A tyrosine on a loop, with a glycine on one side and a phenylalanine on the other, was the landmark of this site. It belonged to our target, a DUF4376 domain-containing protein from Bacteroidota, possibly just one domain of it.

The target sequence: MAVYQYFLEVIPKQGILKKHKEIPKKINVSTETGYFESDSEIYWIEAKLNPENIIPKIDSIIERANWGNDKTNFNWKRYTETLDNDASIYLNETDFTIKEFSFRADLRENNLEFLKNMINLAEKNEWLFMDRSGKLMNPNFEEIKISIQNSNAYSFIKDPHKFLDNLNSK

We began with this 78-residue minibinder: MTRKEVIRKIRDVVKENADILFNEDPANREEKKAAKRELADIAGDDKALKELIVEAQLGNFTKEEYLEYLEKLIEESQ

Predicted structure:
């Protein structure tokens, strides 16, 4: 069930440093269009990373989805009664380099194994994470734990009625 | 329009577009964005409803859960 999913975008540190002299604390984000948008694509464009070495590493962490996989789209999904993890990579159609990489980790998972595996992968590849507020984080659990505690998925697990009441406020 | 009437309109558009809105296949990504944009236009300047469209809609709820939540909001709204 997706309500338990904690969302992260993967951001290539190399692309940030090509664009900026230092790593910013936040990336611009917006929901004005009814969907989540960020300025993160430009960092992938600058990094120009080929997915060939990355896709198999994600395959070793989580099952490939039986939908949404083609020449420029790669999707992973592990869905059970008590677990819903996923990941997605989209490629630039002109040069087939990565233009978007995100994942959602189910906070119900025992020991948060999927999240920890994705942290390890990001650490080895010198990637950062961005949460829904646009906050950039190093791929370590202590920094991510703070972002988790402020997430909608965590709020729902802790108090579903209060979460729903807060969404109705103006 | 009242907030209740706005949420009813959102509910109706969600019902009409459920096959696109709750489809995880990226081949439908542009159609899904267009449907979400229509919902955001209905929400207007209501930032809480726009955030609801993003958070609660496709990454956070099943179709059935989302529609049940909208019915609850309608009952609670002016």
């Amino acid at each position: 069930m997706a309500v338990y999913q904690y969302f992260l975008e993967v951001i290539p540190k190399q692309g940030i440093l090509k664009k900026h002299k230092e790593i910013p604390k936040k990336i611009n984000v917006s929901t004005e269009t009814g969907y989540f948008e960020s300025d993160s694509e430009i960092y992938w464009i600058e990094a120009k990373l080929n997915p060939e070495n990355i896709i198999p590493k994600i395959d070793s962490i989580i099952e490939r989805a039986n939908w949404g996989n083609d020449k420029t789209n790669f999707n992973w999904k592990r869905y059970t009664e008590t677990l819903d993890n996923d990941a997605s990579i989209y490629l630039n159609e002109t040069d087939f380099t990565i233009k978007e990489f995100s994942f959602r980790a189910d906070l119900r998972e025992n020991n948060l194994e999927f999240l920890k595996n994705m942290i390890n992968l990001a650490e080895k590849n010198e990637w950062l994470f961005m949460d829904r507020s646009g906050k950039l984080m190093n791929p370590n659990f202590e920094e991510i734990k703070i972002s988790i505690q402020n997430s909608n998925a965590y709020s729902f697990i802790k108090d579903p009625h209060k979460f729903l009441d807060n969404l109705n406020s103006k | 329009m009242t907030r209740k009437e706005v949420i009813r309109k959102i509910r109706d558009v969600v019902k009409e577009n459920a096959d696109i809105l709750f489809n995880e296949d990226p081949a439908n990504r542009e159609e899904k964005k267009a449907a979400k944009r229509e919902l955001a236009d209905i929400a207007g300047d209501d930032k809480a409803l726009k955030e609801l469209i993003v958070e609660a809609q496709l990454g956070n709820f099943t179709k059935e859960e989302y529609l049940e939540y909208l019915e609850k909001l309608i009952e609670e709204s002016q």

Every structure and outcome was computed, not measured, with effects judged by comparing predicted interfaces.

## Candidate 1: D25L and E76R

Together, D25L and E76R badly underperformed the starting design in silico. The binder's Asp25 had grazed target Trp67 and Gly68, and its Glu76 had hydrogen-bonded to target Asn168. No reliable pose emerged, so neither edit could be singled out.

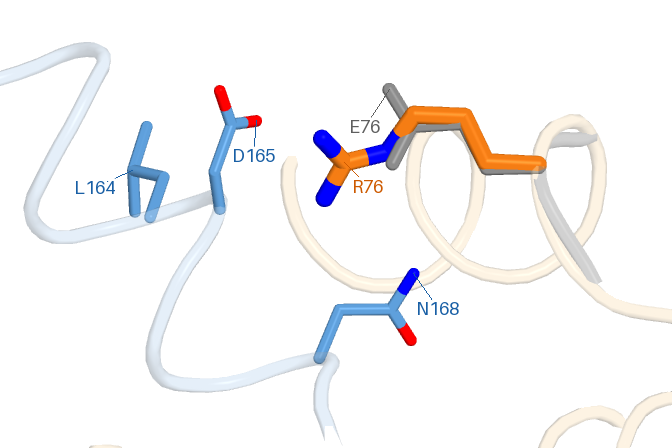
E76R overlaid on the earlier pose, with the old side chain gray, the new one orange, and target Leu164, Asp165 and Asn168 blue. Here and below, any dashes link polar atoms that lie close in one sampled model; the text follows the consensus of the predictions, so the two can differ.

## Candidate 2: G59T and E65D

G59T with E65D was predicted to improve binding, and this became the current lead. In binder helix 3, threonine rested against target Val3 and Gln5, which glycine had hardly reached. In helix 4, Asp65 kept contact with target Met1 and added a hydrogen bond to its backbone. Either gain could have helped.

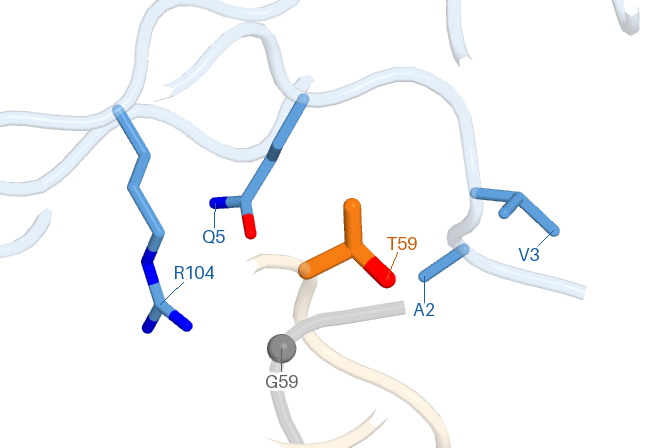
G59T beside target Val3, Gln5 and Arg104.

## Candidate 3: E55D

E55D was expected to reduce affinity. The shorter acid in helix 3 kept its salt bridge to target Arg132 and hydrogen bond to Asn152, but stopped packing against Asn152, perhaps for lack of reach.

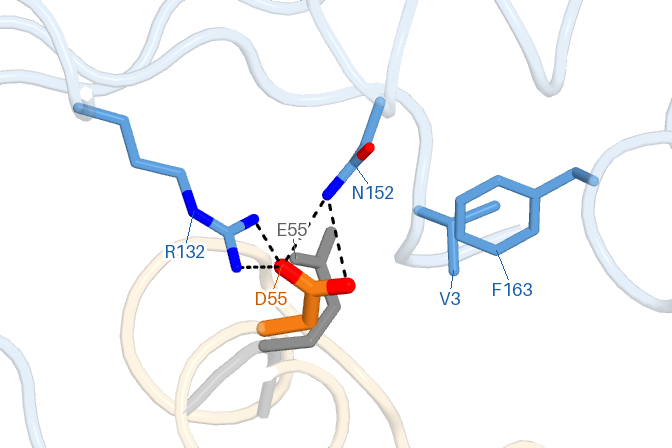
E55D with target Arg132 and Asn152.

## Candidate 4: P26D and N60D

The loop edits P26D and N60D underperformed in silico. The binder's Asp26 lost proline's contacts with target Gly68 and Asn73. Its Asp60 paired with target Lys77 but sat near Asp86 and Asp84, the acid to which asparagine had hydrogen-bonded. Charge repulsion plausibly contributed.

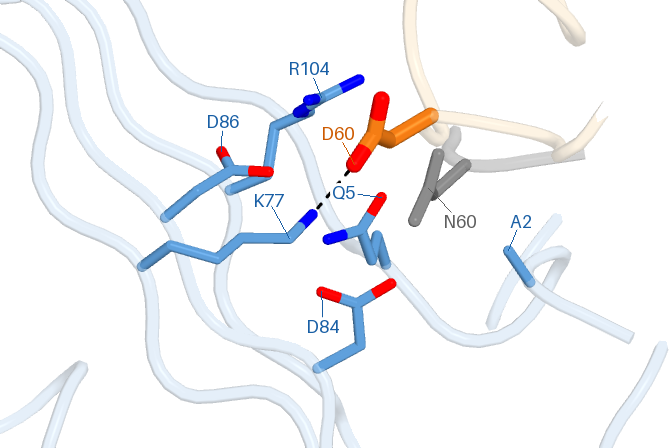
N60D among target Lys77, Asp84 and Asp86.

## Candidate 5: A48T

A48T, in helix 3, was predicted to impair binding. Both side chains merely brushed target Leu167, offering no local explanation, although the binder's Asp65 lost its hydrogen bond to target Met1.

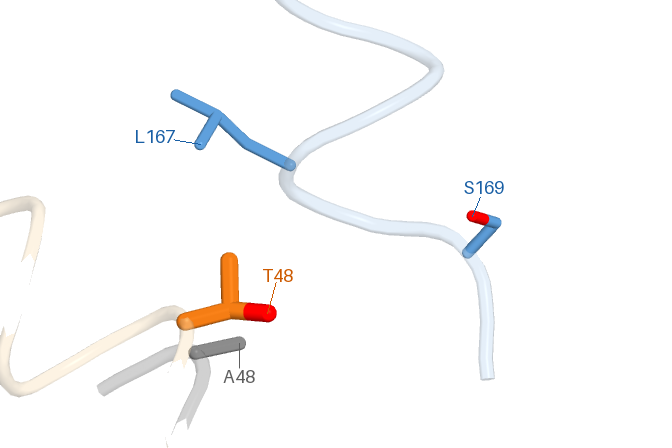
A48T near target Leu167 and Ser169.

## Candidate 6: A40E

With A40E, expected affinity fell sharply. The helix 2 alanine had nestled against target Thr33, and the candidate could not be placed with confidence. A long, charged side chain probably did not fit against that loop.

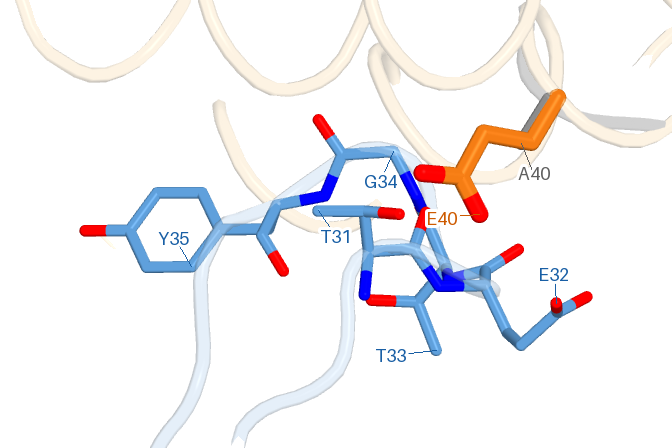
A40E overlaid on the earlier pose, beside target Glu32, Thr33 and Gly34.

## Candidate 7: F61L

F61L outperformed the current lead in silico and was carried forward. In this binder loop, phenylalanine had touched target Met1 and Val3. Leucine kept only Met1, which the binder's Leu52 now also reached. The smaller hydrophobe may have let its neighbours settle better.

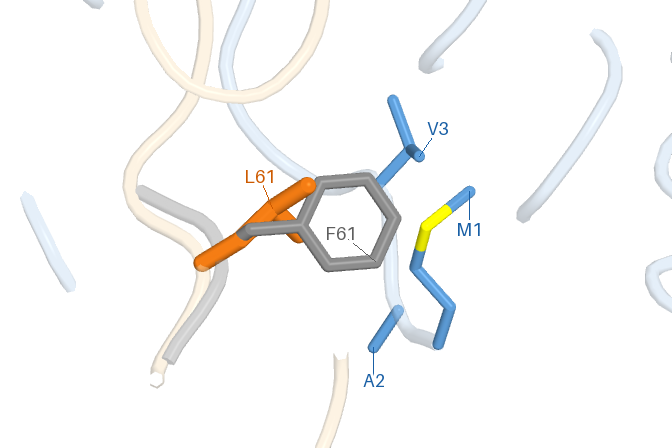
F61L with target Met1, Ala2 and Val3.

## Candidate 8: Q57Y and Y69M

Q57Y plus Y69M was predicted to impair binding severely. Gln57, in binder helix 3, had contacted target Tyr35, Phe36 and Arg104. In a shifted pose, its replacement lay against target Val3 and Phe163 instead. Meanwhile, Met69 in helix 4 made no lasting contact where tyrosine had engaged target Met1 and Leu164. Both losses may have mattered.

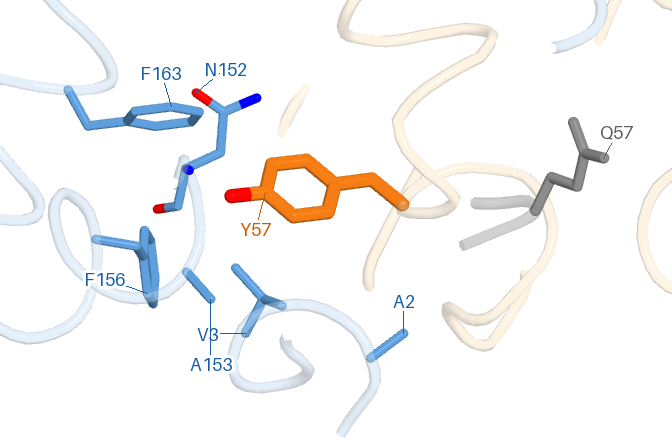
Q57Y near target Val3 and Phe163, with the old binder overlaid on the new pose.

## Candidate 9: N60A

Lower affinity was expected for N60A. The binder loop kept its backbone hydrogen bond to target Gln5, but a methyl group could not replace the amide's bond to target Asp84. As with N60D, removing a hydrogen-bond donor seemed costly.

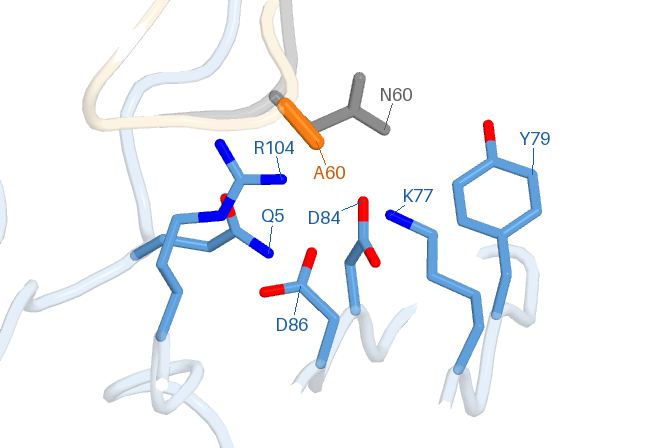
N60A facing target Gln5, Asp84 and Arg104.

## Candidate 10: E24L

E24L underperformed in silico by a wide margin. Leucine still leaned on target Trp67, but the loop glutamate's salt bridges to target Lys77 and Arg104 vanished. Hydrophobic contact alone apparently could not satisfy this partly basic patch.

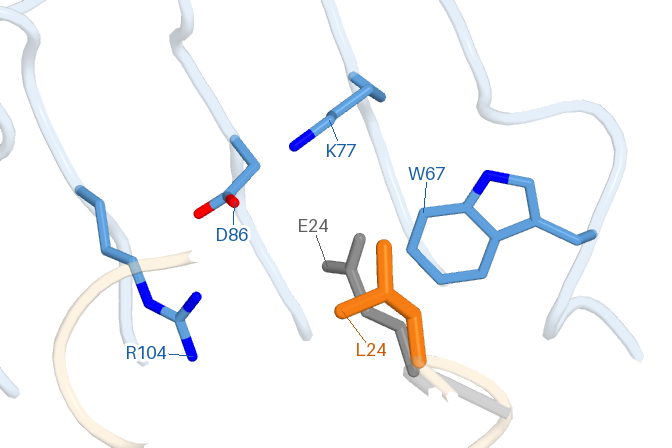
E24L with target Trp67, Lys77 and Arg104.

## Candidate 11: Y66F

Removing a hydroxyl in helix 4 with Y66F was predicted to impair binding. Tyrosine had only skimmed target Met1, and phenylalanine had no stable partner. The binder's Glu24 also lost its salt bridge to target Lys77, though the contacts did not explain why.

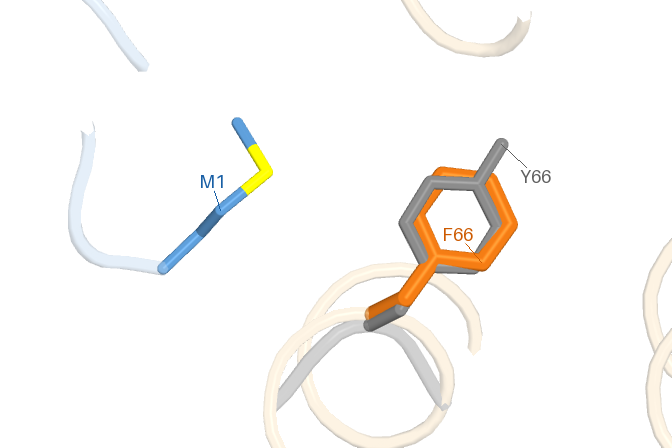
Y66F near target Met1.

## Candidate 12: E51D and E55D

Combining E51D and E55D was expected to enhance affinity, and both joined the current lead. The two helix 3 acids kept their salt bridges to target Arg132. The binder's Asp51 added a hydrogen bond to target Thr31, while its Asp55 stayed bonded to target Asn152 and now packed against Phe156.

Recall that E55D alone had underperformed in silico. Its effect may have depended on E51D or the intervening F61L, or E51D may simply have outweighed its cost.

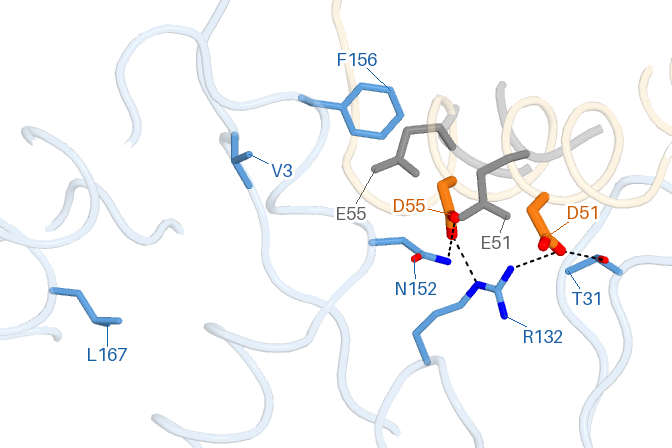
E51D and E55D with target Thr31, Arg132, Asn152 and Phe156.

## Candidate 13: Q57N and N60S

For Q57N with N60S, the prediction was greatly impaired binding. The binder's Gln57 had bonded through its backbone to target Arg104, and its Asn60 had hydrogen-bonded to target Gln5 and Asp84. Shorter side chains may have disrupted this network, but there was no dependable pose to inspect.

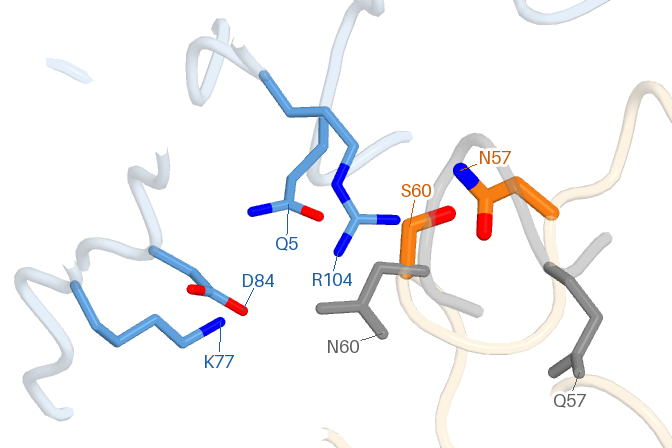
Q57N and N60S overlaid on the earlier pose, near target Gln5, Asp84 and Arg104.

## Candidate 14: R37K and A40G

R37K and A40G, both in helix 2, strongly underperformed in silico. Arginine had hydrogen-bonded to target Tyr35 and, backbone to backbone, to Thr33, against which alanine had rested. Lysine and glycine scarcely reached that loop. Glycine's flexibility might also have loosened the helix.

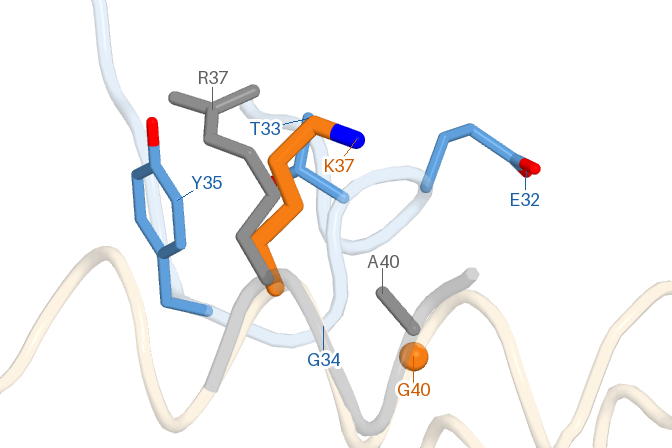
R37K and A40G beside target Thr33, Gly34 and Tyr35.

## Candidate 15: P26D and K50M

P26D paired with K50M was expected to reduce affinity substantially. In helix 3, methionine still touched target Glu32 but could not form lysine's salt bridge. Proline's packing against target Trp67 and Gly68 also disappeared, and the binder moved. P26D was never tested alone, so its share remained uncertain.

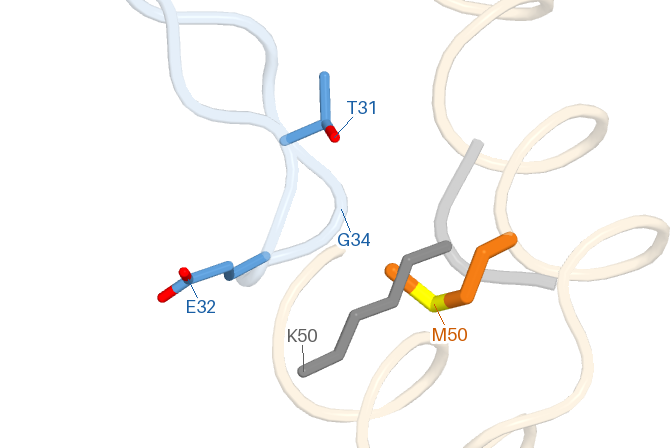
K50M with target Thr31, Glu32 and Gly34.

## Candidate 16: K36Y and Q57N

K36Y with Q57N fell far short of the current lead in silico. The binder's Tyr36 retained contact with target Gly34 and Tyr35, while its Asn57 bonded to the backbone of target Gly34 and Phe36 instead of to Arg104. The pose changed and hydrogen bonds to target Tyr35 and Thr31 were lost, perhaps outweighing the new ones.

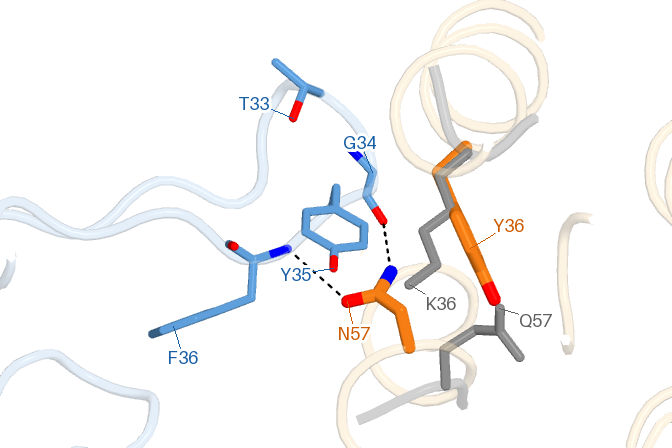
K36Y and Q57N near target Gly34, Tyr35 and Phe36.

## Candidate 17: D25N and D51E

D25N and D51E were predicted to impair binding heavily. The binder's Asp25 had been peripheral, whereas its Asp51 had linked target Thr31 and Arg132. Lengthening that acid may have spoiled the fit, but two edits and no trustworthy pose left the cause open.

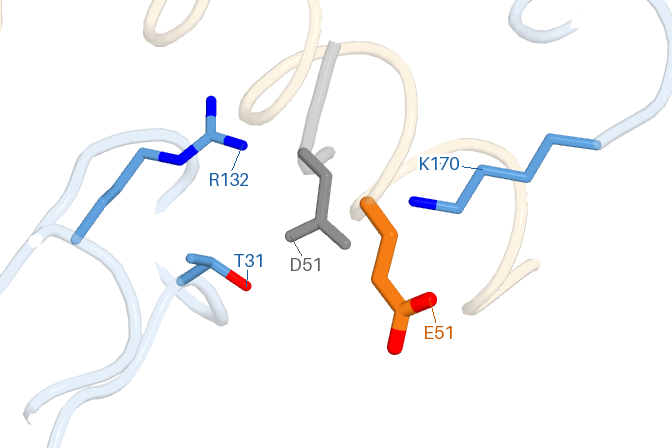
D51E with target Thr31, Arg132 and Lys170.

## What the predictions favored

Candidate 12 was the best overall, far outperforming the start in silico with a confidently predicted interface. It carried E51D, E55D, G59T, F61L and E65D.

Its sequence: MTRKEVIRKIRDVVKENADILFNEDPANREEKKAAKRELADIAGDDKALKDLIVDAQLTNLTKEDYLEYLEKLIEESQ

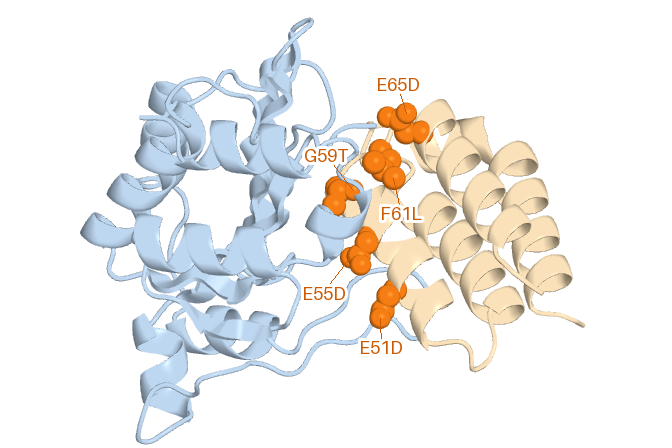
The final complex, with the target pale blue, the binder pale orange, and side chains that differ from the start as orange spheres.

So what did this target want? Around its Tyr35 loop, the predictions favored a close fit, with the binder supplying a small Ala40, a hydrogen-bonding Arg37, and hydrophobic Val54 and Leu58. They also favored complementary charge: binder Glu24 against target Lys77, binder Lys50 against target Glu32, and the short binder acids Asp51 and Asp55 together against target Arg132. At binder position 60 they preferred an amide facing target Asp84, and at 61, leucine over phenylalanine beside target Met1.

The predictions argued against a long acid at binder position 40, a hydrophobe in place of Glu24, and removal of the Asn60 amide. They also supported leaving the binder's Pro26, Arg37, Lys50 and Gln57 intact, though that evidence came only from paired edits.